# A nanobody against a helix-turn-helix domain

A phenylalanine near the end of a helix is the landmark of this site, with aliphatic side chains beside it and a lysine, a glutamate and an arginine on a neighbouring helix. The target is a helix-turn-helix type 11 domain-containing protein from Chloroflexota, possibly just one domain of it, and the binder is a 120-residue nanobody. All structures here are computed, and every verdict on binding comes from a prediction about the interface, not a measurement.

Target sequence: MGRRPSQGRLDKYEEIIPEHPDTIRPSQIAQFLQVSRSTVQRDLPALEEQGTLLIEDNRGLLSLFRRRG

Starting nanobody: QVQLQESGGGLVQAGGSLRLSCAASGSTSGINIMGWYRQAPGKQRELVAAINSSGTTIYANSVKGRFTISRDNAANTVYLQMNSLKPEDTAVYYCNVHLGIGEDDFEGYWGQGTQVTVSS

Backbone model:
Amino acid sequence: MGRRPSQGRLDKYEEIIPEHPDTIRPSQIAQFLQVSRSTVQRDLPALEEQGTLLIEDNRGLLSLFRRRG
Amino acid sequence: QVQLQESGGGLVQAGGSLRLSCAASGSTSGINIMGWYRQAPGKQRELVAAINSSGTTIYANSVKGRFTISRDNAANTVYLQMNSLKPEDTAVYYCNVHLGIGEDDFEGYWGQGTQVTVSS
């Protein structure tokens, strides 16, 4: 499994994960995309590699951070 | 290939309602996710609402309580009921569908967009 997730799935993560301070649970993402929770967890590094800035709080909830210039 | 036909946009006064529809045709086997996105001038496209084949929904916080997404799986059609419209809802609304089930097969298609204009 050295295979990168599809660009379509990576794009969908950026489209459905809300901007901080709103959050989403990884299990909600998994249920919505109909993939395993472990797949979601494995995909997060690929999102970060392409420049997506993720915030994970102490409960494991995810949000996007948008840097302003 | 999937073709998307959007309808229901238009001009409405604040507080009013509109219902958007988007029918998918062509190679529609395996449509999993259907949704609505919007883009106002000078802003990034943002998710409004999306629904998967099991009926699970996601809404942007700015529309929760006012908008309802639904779908007719037999007709491959997604709807967006927009109530209590505000001028801030003014945007081009795009239908989006994704094909694929499982880990590797996500193809996305976009409609041409329909203008929603909410006047004060």

Numbering runs sequentially along each chain, without an antibody scheme. At the start, the nanobody's CDR1 and CDR2 loops gather around that phenylalanine, target Phe32. Its CDR3 reaches target Arg9 and Lys12, and its framework meets target Glu15 and Ile16. Each round changes the nanobody and compares the result with the working design, the best so far.

## Contacts across the three loops

Round 1 combines p.Ile33Val in CDR1 with p.Glu103Tyr in CDR3. Ile33 rests against target Phe32, while Glu103 contacts target Val35 and hydrogen-bonds to Thr39 and, through its own backbone, to Arg9. The variant is predicted to bind worse and has no reliable placement on the target. A shorter side chain at 33 or a bulky ring at 103 could be responsible, and neither is kept.

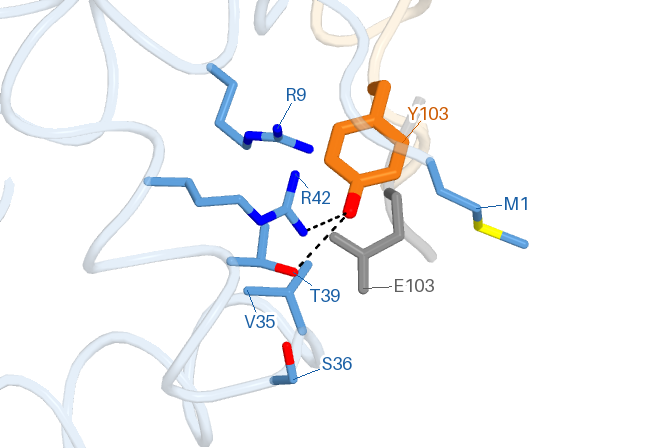
The p.Glu103Tyr site near target Arg9, Val35 and Thr39, with the old side chain gray, the new one orange and target residues blue. Here and below, any dashes link polar atoms that lie close in one sampled model; only those that persist from model to model count as bonds in the text.

Round 2 pairs p.Thr56Leu with p.Phe106Tyr. Thr56, in CDR2, lies against target Gln31, and Phe106, in CDR3, against target Gly8, Arg9 and Leu33. Predicted binding is about the same, so the starting design stays. Leu56 still meets Gln31, and Tyr106 keeps Gly8 and Arg9 but leaves Leu33. Both positions seem to allow some latitude.

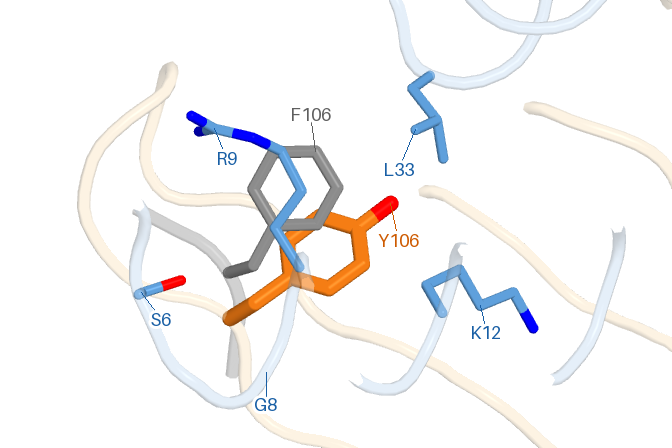
The p.Phe106Tyr substitution beside target Gly8, Arg9 and Leu33.

Round 3 makes p.Ile51Ser and p.Ile58Val in CDR2. Ile51 only grazes target Phe32, whereas Ile58 sits against both Ile16 and Phe32. The pair brings a predicted loss, with no dependable model of the complex, and is dropped. Valine may cover too little of this hydrophobic patch, or serine may deprive the loop of internal support.

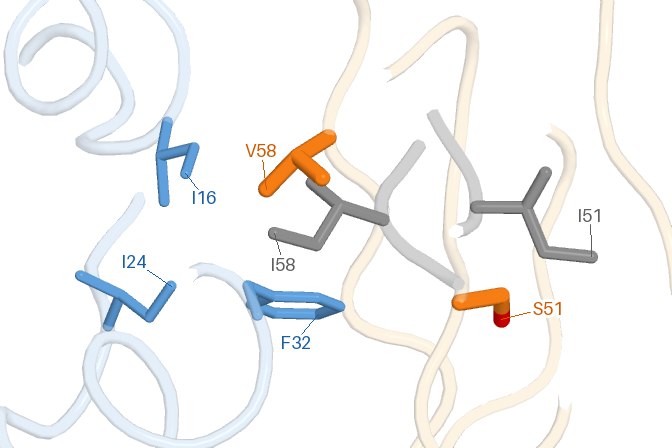
The p.Ile58Val and p.Ile51Ser substitutions with target Ile16, Ile24 and Phe32.

## CDR3 at the target's lysine

Round 4 introduces p.His98Asp alone. His98 lies along target Lys12 and hydrogen-bonds to it. This variant is predicted to bind better and becomes the working design. Asp98 forms a salt bridge with Lys12, which probably outweighs the cost of approaching the like charge of target Glu15.

The rest of CDR3 adjusts too. The backbone hydrogen bond to target Arg9 passes from Glu103 to Asp104, and Asp105 engages target Ser6. Meanwhile Glu103 loses target Val35 and Phe106 loses Arg9. One substitution can rearrange a loop's contacts, so the salt bridge may be only part of the explanation.

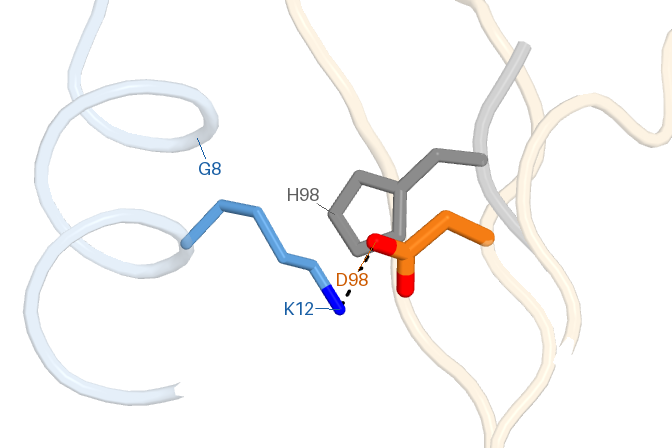
The p.His98Asp substitution beside target Gly8 and Lys12.

## CDR2 and the surface around Phe32

Round 5 tries p.Asn52Val. Asn52 rests on target Phe32 and hydrogen-bonds to its backbone. Predicted binding is far weaker, no convincing complex emerges, and asparagine stays. Carbonyls near the end of a helix often lack partners within it, and an asparagine amide can serve as one. Valine's side chain cannot, which likely contributes to the loss.

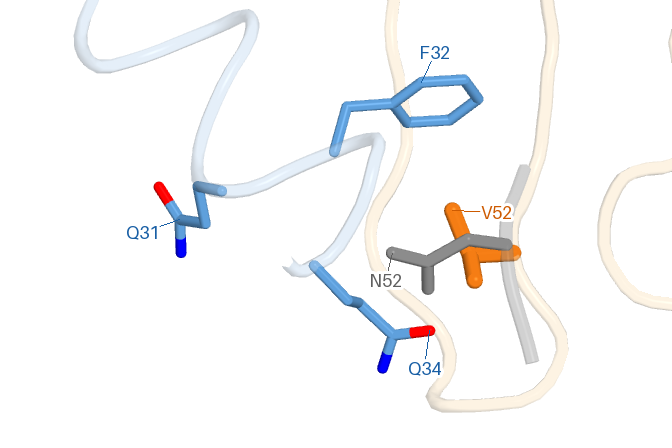
The p.Asn52Val variant laid onto the earlier design's pose, with target Gln31, Phe32 and Gln34.

Round 6 joins p.Thr56Ser to p.Asp98His. Thr56 now touches target Gln31 and Phe32, and Asp98 holds the salt bridge to Lys12. The result is a large predicted loss, with the nanobody's position left uncertain, so both are discarded. Restoring histidine undoes round 4 and plausibly explains some of this. Losing threonine's methyl group may add to it, though serine is not tested alone.

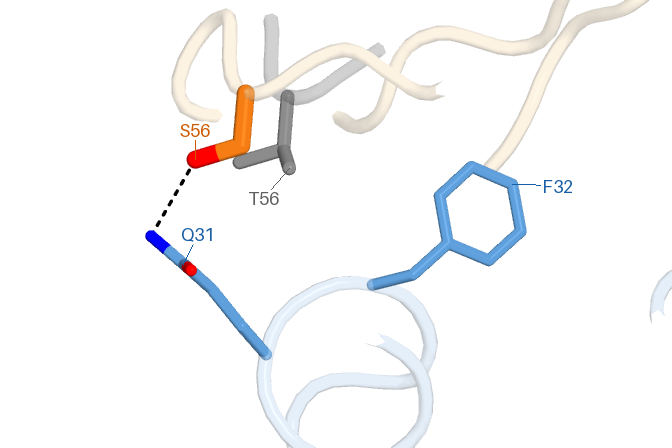
The p.Thr56Ser substitution next to target Gln31 and Phe32.

Round 7 brings p.Asn52Ser together with p.Ile58Leu. Asn52 has its hydrogen bond to the target backbone, and Ile58 at this stage contacts only Phe32. The variant is predicted to bind worse and is set aside. Ser52 merely brushes target Phe32 and Gln34, and the binder's Ser54 loses its hydrogen bond to Gln34. Leu58, however, spreads across target Ile16, Ile24 and Phe32. The contacts point to serine's short reach as the likelier problem.

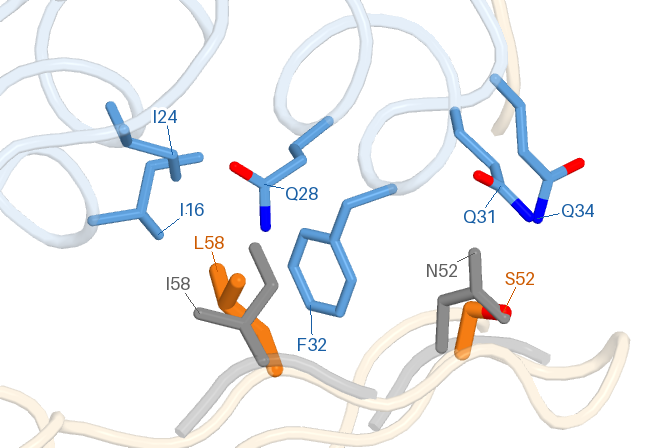
The p.Ile58Leu and p.Asn52Ser substitutions among target Ile16, Ile24, Gln31, Phe32 and Gln34.

Round 8 takes p.Ile58Leu again, this time with p.Thr56Phe. Ile58 touches target Phe32, and Thr56 touches Gln31 and Phe32. Predicted binding is stronger, and both substitutions enter the working design. Leu58 again spans Ile16, Ile24 and Phe32, while Phe56 offers a larger surface to threonine's former partners. The binder's Asn52 also regains a hydrogen bond to the backbone of Gln31. Fuller burial of the hydrophobic patch is a reasonable explanation, but neither substitution can claim the gain alone.

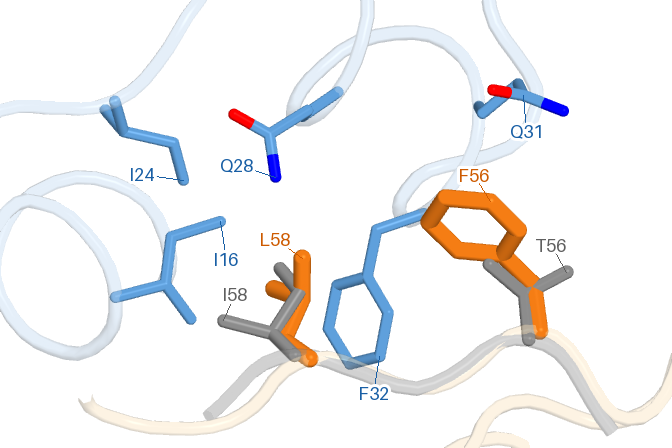
The p.Ile58Leu and p.Thr56Phe substitutions with target Ile16, Ile24, Gln28, Gln31 and Phe32.

Round 9 tests p.Asn52Lys with p.Ser54Thr. Asn52 hydrogen-bonds to the backbone of target Gln31 and Phe32, and Ser54 to Gln34. This pair is predicted to bind far worse, yields no trustworthy arrangement and is not retained. Lysine can donate hydrogen bonds, but it may be too long to do so here. The effect of threonine cannot be separated out.

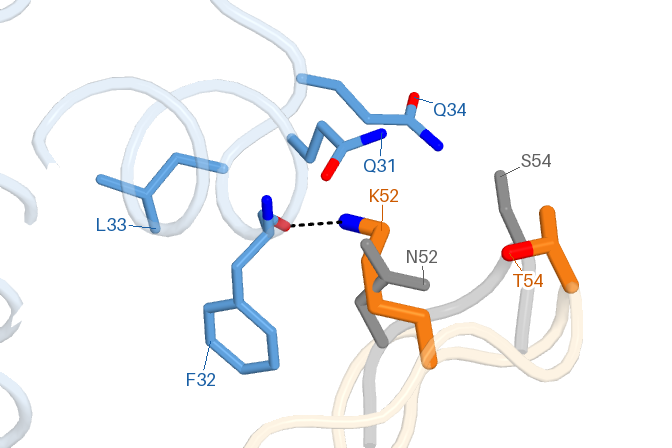
The p.Asn52Lys and p.Ser54Thr substitutions beside target Gln31, Phe32, Leu33 and Gln34.

Round 10 combines p.Ile51Leu with p.Asn52Ile. Ile51 has only a glancing contact with target Phe32, while Asn52 lies on that residue and bonds to the backbone there. A large predicted loss follows, without a credible binding geometry, and the working design stands. Like valine, isoleucine at 52 has no polar group to offer the backbone, although Leu51 could also contribute.

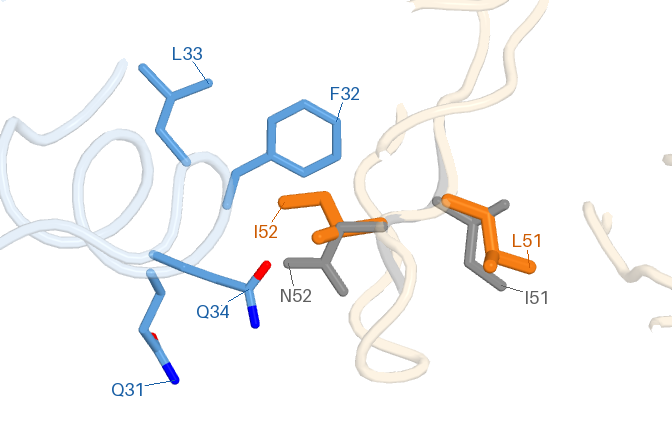
The p.Asn52Ile and p.Ile51Leu variant laid onto the earlier design's pose, with target Gln31, Phe32, Leu33 and Gln34.

Round 11 makes p.Leu58Tyr, replacing the side chain that spans target Ile16, Ile24 and Phe32. Predicted binding becomes much weaker and the docking is unresolved, so leucine remains. A rigid ring tipped with a hydroxyl is probably too large, and perhaps too polar, for the space between those residues.

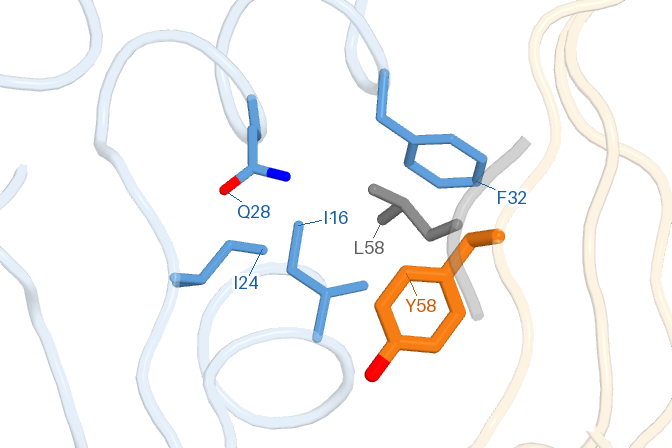
The p.Leu58Tyr substitution among target Ile16, Ile24, Gln28 and Phe32.

Round 12 makes p.Phe56Ile, where the ring lies against target Gln31 and Phe32. Predicted binding is essentially unchanged, and Phe56 is kept. Ile56 retains only the Gln31 contact, while in CDR3 Asp105 gains a hydrogen bond to the backbone of target Arg9. An aromatic ring at 56 therefore appears dispensable, at least with Leu58 present.

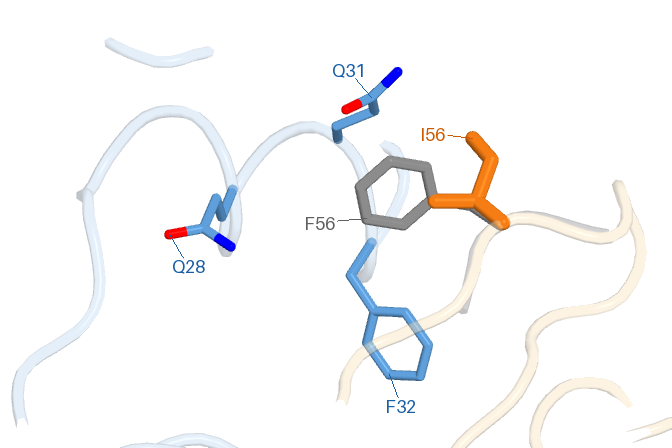
The p.Phe56Ile substitution next to target Gln28, Gln31 and Phe32.

Round 13 introduces p.Leu58Arg, again at the residue covering target Ile16, Ile24 and Phe32. The variant is predicted to bind far worse, cannot be placed with confidence and is dropped. Arginine would bring a long, charged side chain into nonpolar surroundings. Together with tyrosine, it suggests that this spot suits a medium-sized aliphatic residue.

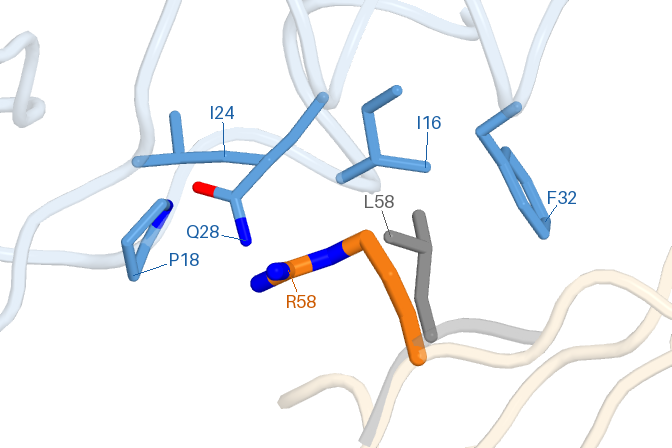
The p.Leu58Arg substitution among target Ile16, Pro18, Ile24, Gln28 and Phe32.

Round 14 tries p.Asn52Gln at the residue that hydrogen-bonds to the backbone of target Gln31 and Phe32. The predicted loss is large, no well-defined complex forms, and Asn52 stays. Glutamine carries the same amide one methylene farther out, so the right functional group is apparently not enough. A need for both the amide and its exact reach would fit every replacement tried here.

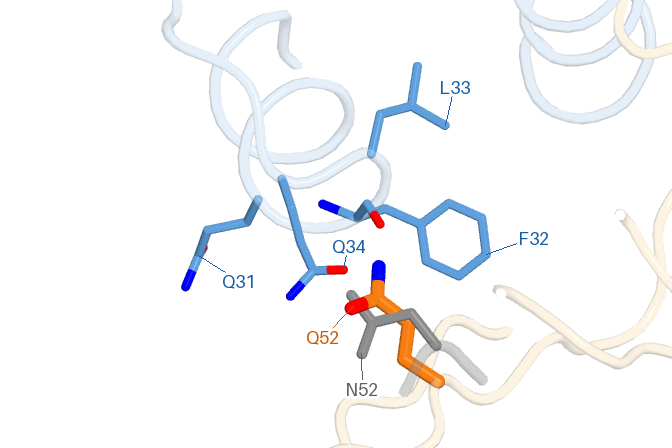
The p.Asn52Gln variant laid onto the earlier design's pose, with target Gln31, Phe32, Leu33 and Gln34.

Round 15 makes p.Ala50Gly, removing a methyl group that rests against target Phe32. This gives a predicted gain, and Gly50 joins the working design. Glycine itself hardly meets Phe32, but the binder's Tyr37 regains a hydrogen bond to target Lys12, Asp98 lies against that lysine, and Asn52 contacts target Gln34. The extra room or backbone freedom may let the surfaces settle together, although the contacts do not establish the cause.

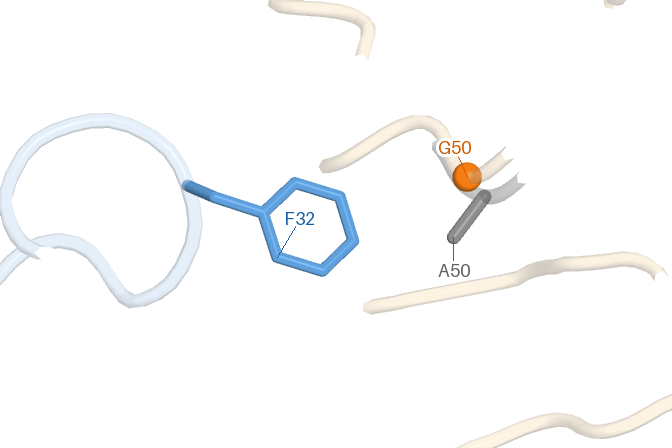
The p.Ala50Gly substitution facing target Phe32.

## CDR1 and CDR3 near Leu33

Round 16 pairs p.Ile33Asp with p.Phe106Leu. The binder's Ile33 touches target Phe32 and Leu33, and Phe106 touches target Arg9 and Leu33. The variant is predicted to bind about as well as the working design, which is retained. Asp33 stays against Phe32 and forms a salt bridge with target Lys12, while Leu106 also turns to Lys12. These new contacts may simply offset those lost with Leu33 and Arg9.

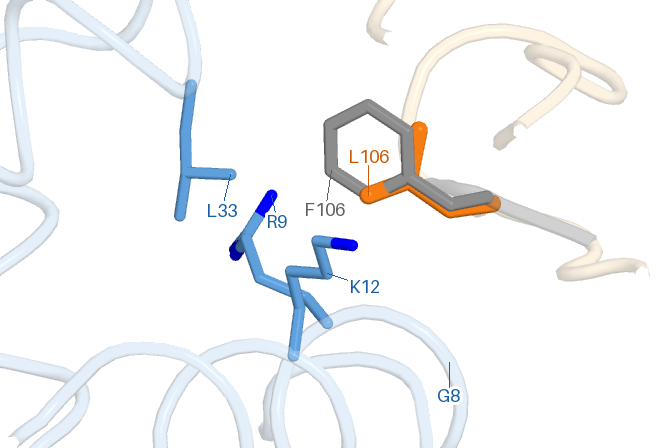
The p.Phe106Leu substitution beside target Gly8, Arg9, Lys12 and Leu33.

Round 17 combines p.Gly100Pro with p.Phe106Leu. Gly100 has no consistent contact with the target, and Phe106 lies against target Arg9 and Leu33. There is no clear predicted gain or loss, so neither is adopted. Pro100 also lacks a lasting contact, and Leu106 again meets target Lys12. The loop seems to tolerate both a backbone constraint at 100 and a smaller hydrophobic residue at 106.

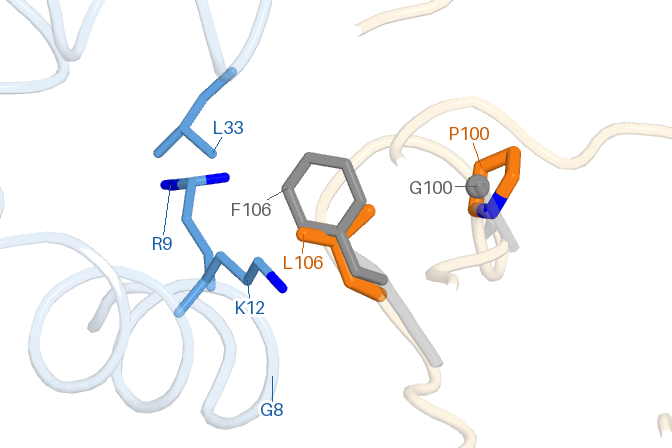
The p.Phe106Leu and p.Gly100Pro substitutions with target Gly8, Arg9, Lys12 and Leu33.

## The whole interface

The best design is the one from round 15, carrying p.Ala50Gly, p.Thr56Phe, p.Ile58Leu and p.His98Asp. It is predicted to bind far better than the starting nanobody, though confidence in its modelled interface is only moderate.

Final nanobody: QVQLQESGGGLVQAGGSLRLSCAASGSTSGINIMGWYRQAPGKQRELVAGINSSGFTLYANSVKGRFTISRDNAANTVYLQMNSLKPEDTAVYYCNVDLGIGEDDFEGYWGQGTQVTVSS

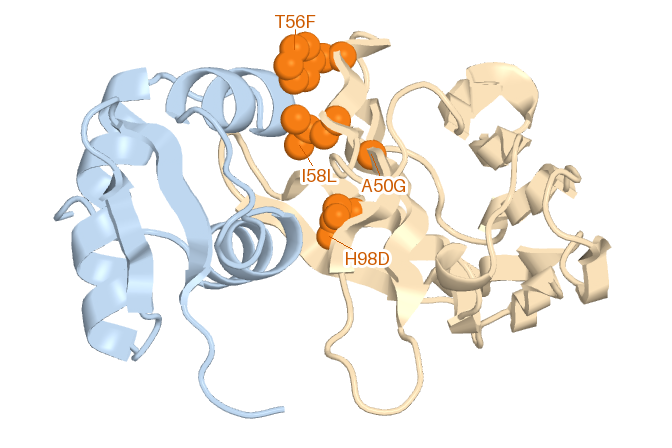
The final complex, with the target pale blue, the binder pale orange and side chains that differ from the start as orange spheres.

The predictions favor a binder that fits closely around target Phe32 and supplies polar partners for target Lys12. Near Phe32, that means asparagine at binder position 52 to bond to the backbone of target Gln31 and Phe32, leucine at 58 to cover the hydrophobic patch, and glycine over alanine at 50. Position 56 accepts either phenylalanine or isoleucine against target Gln31. At Lys12, the predictions favor aspartate over histidine at binder position 98, alongside hydrogen bonds from Tyr37 and Asn96.

Position 106 appears more forgiving, as do 100 and the aspartate option at 33, though all were changed only in pairs. The changes the predictions argue against most strongly are replacing Asn52, even with glutamine, and putting a bulky polar or charged side chain, such as tyrosine or arginine, at 58.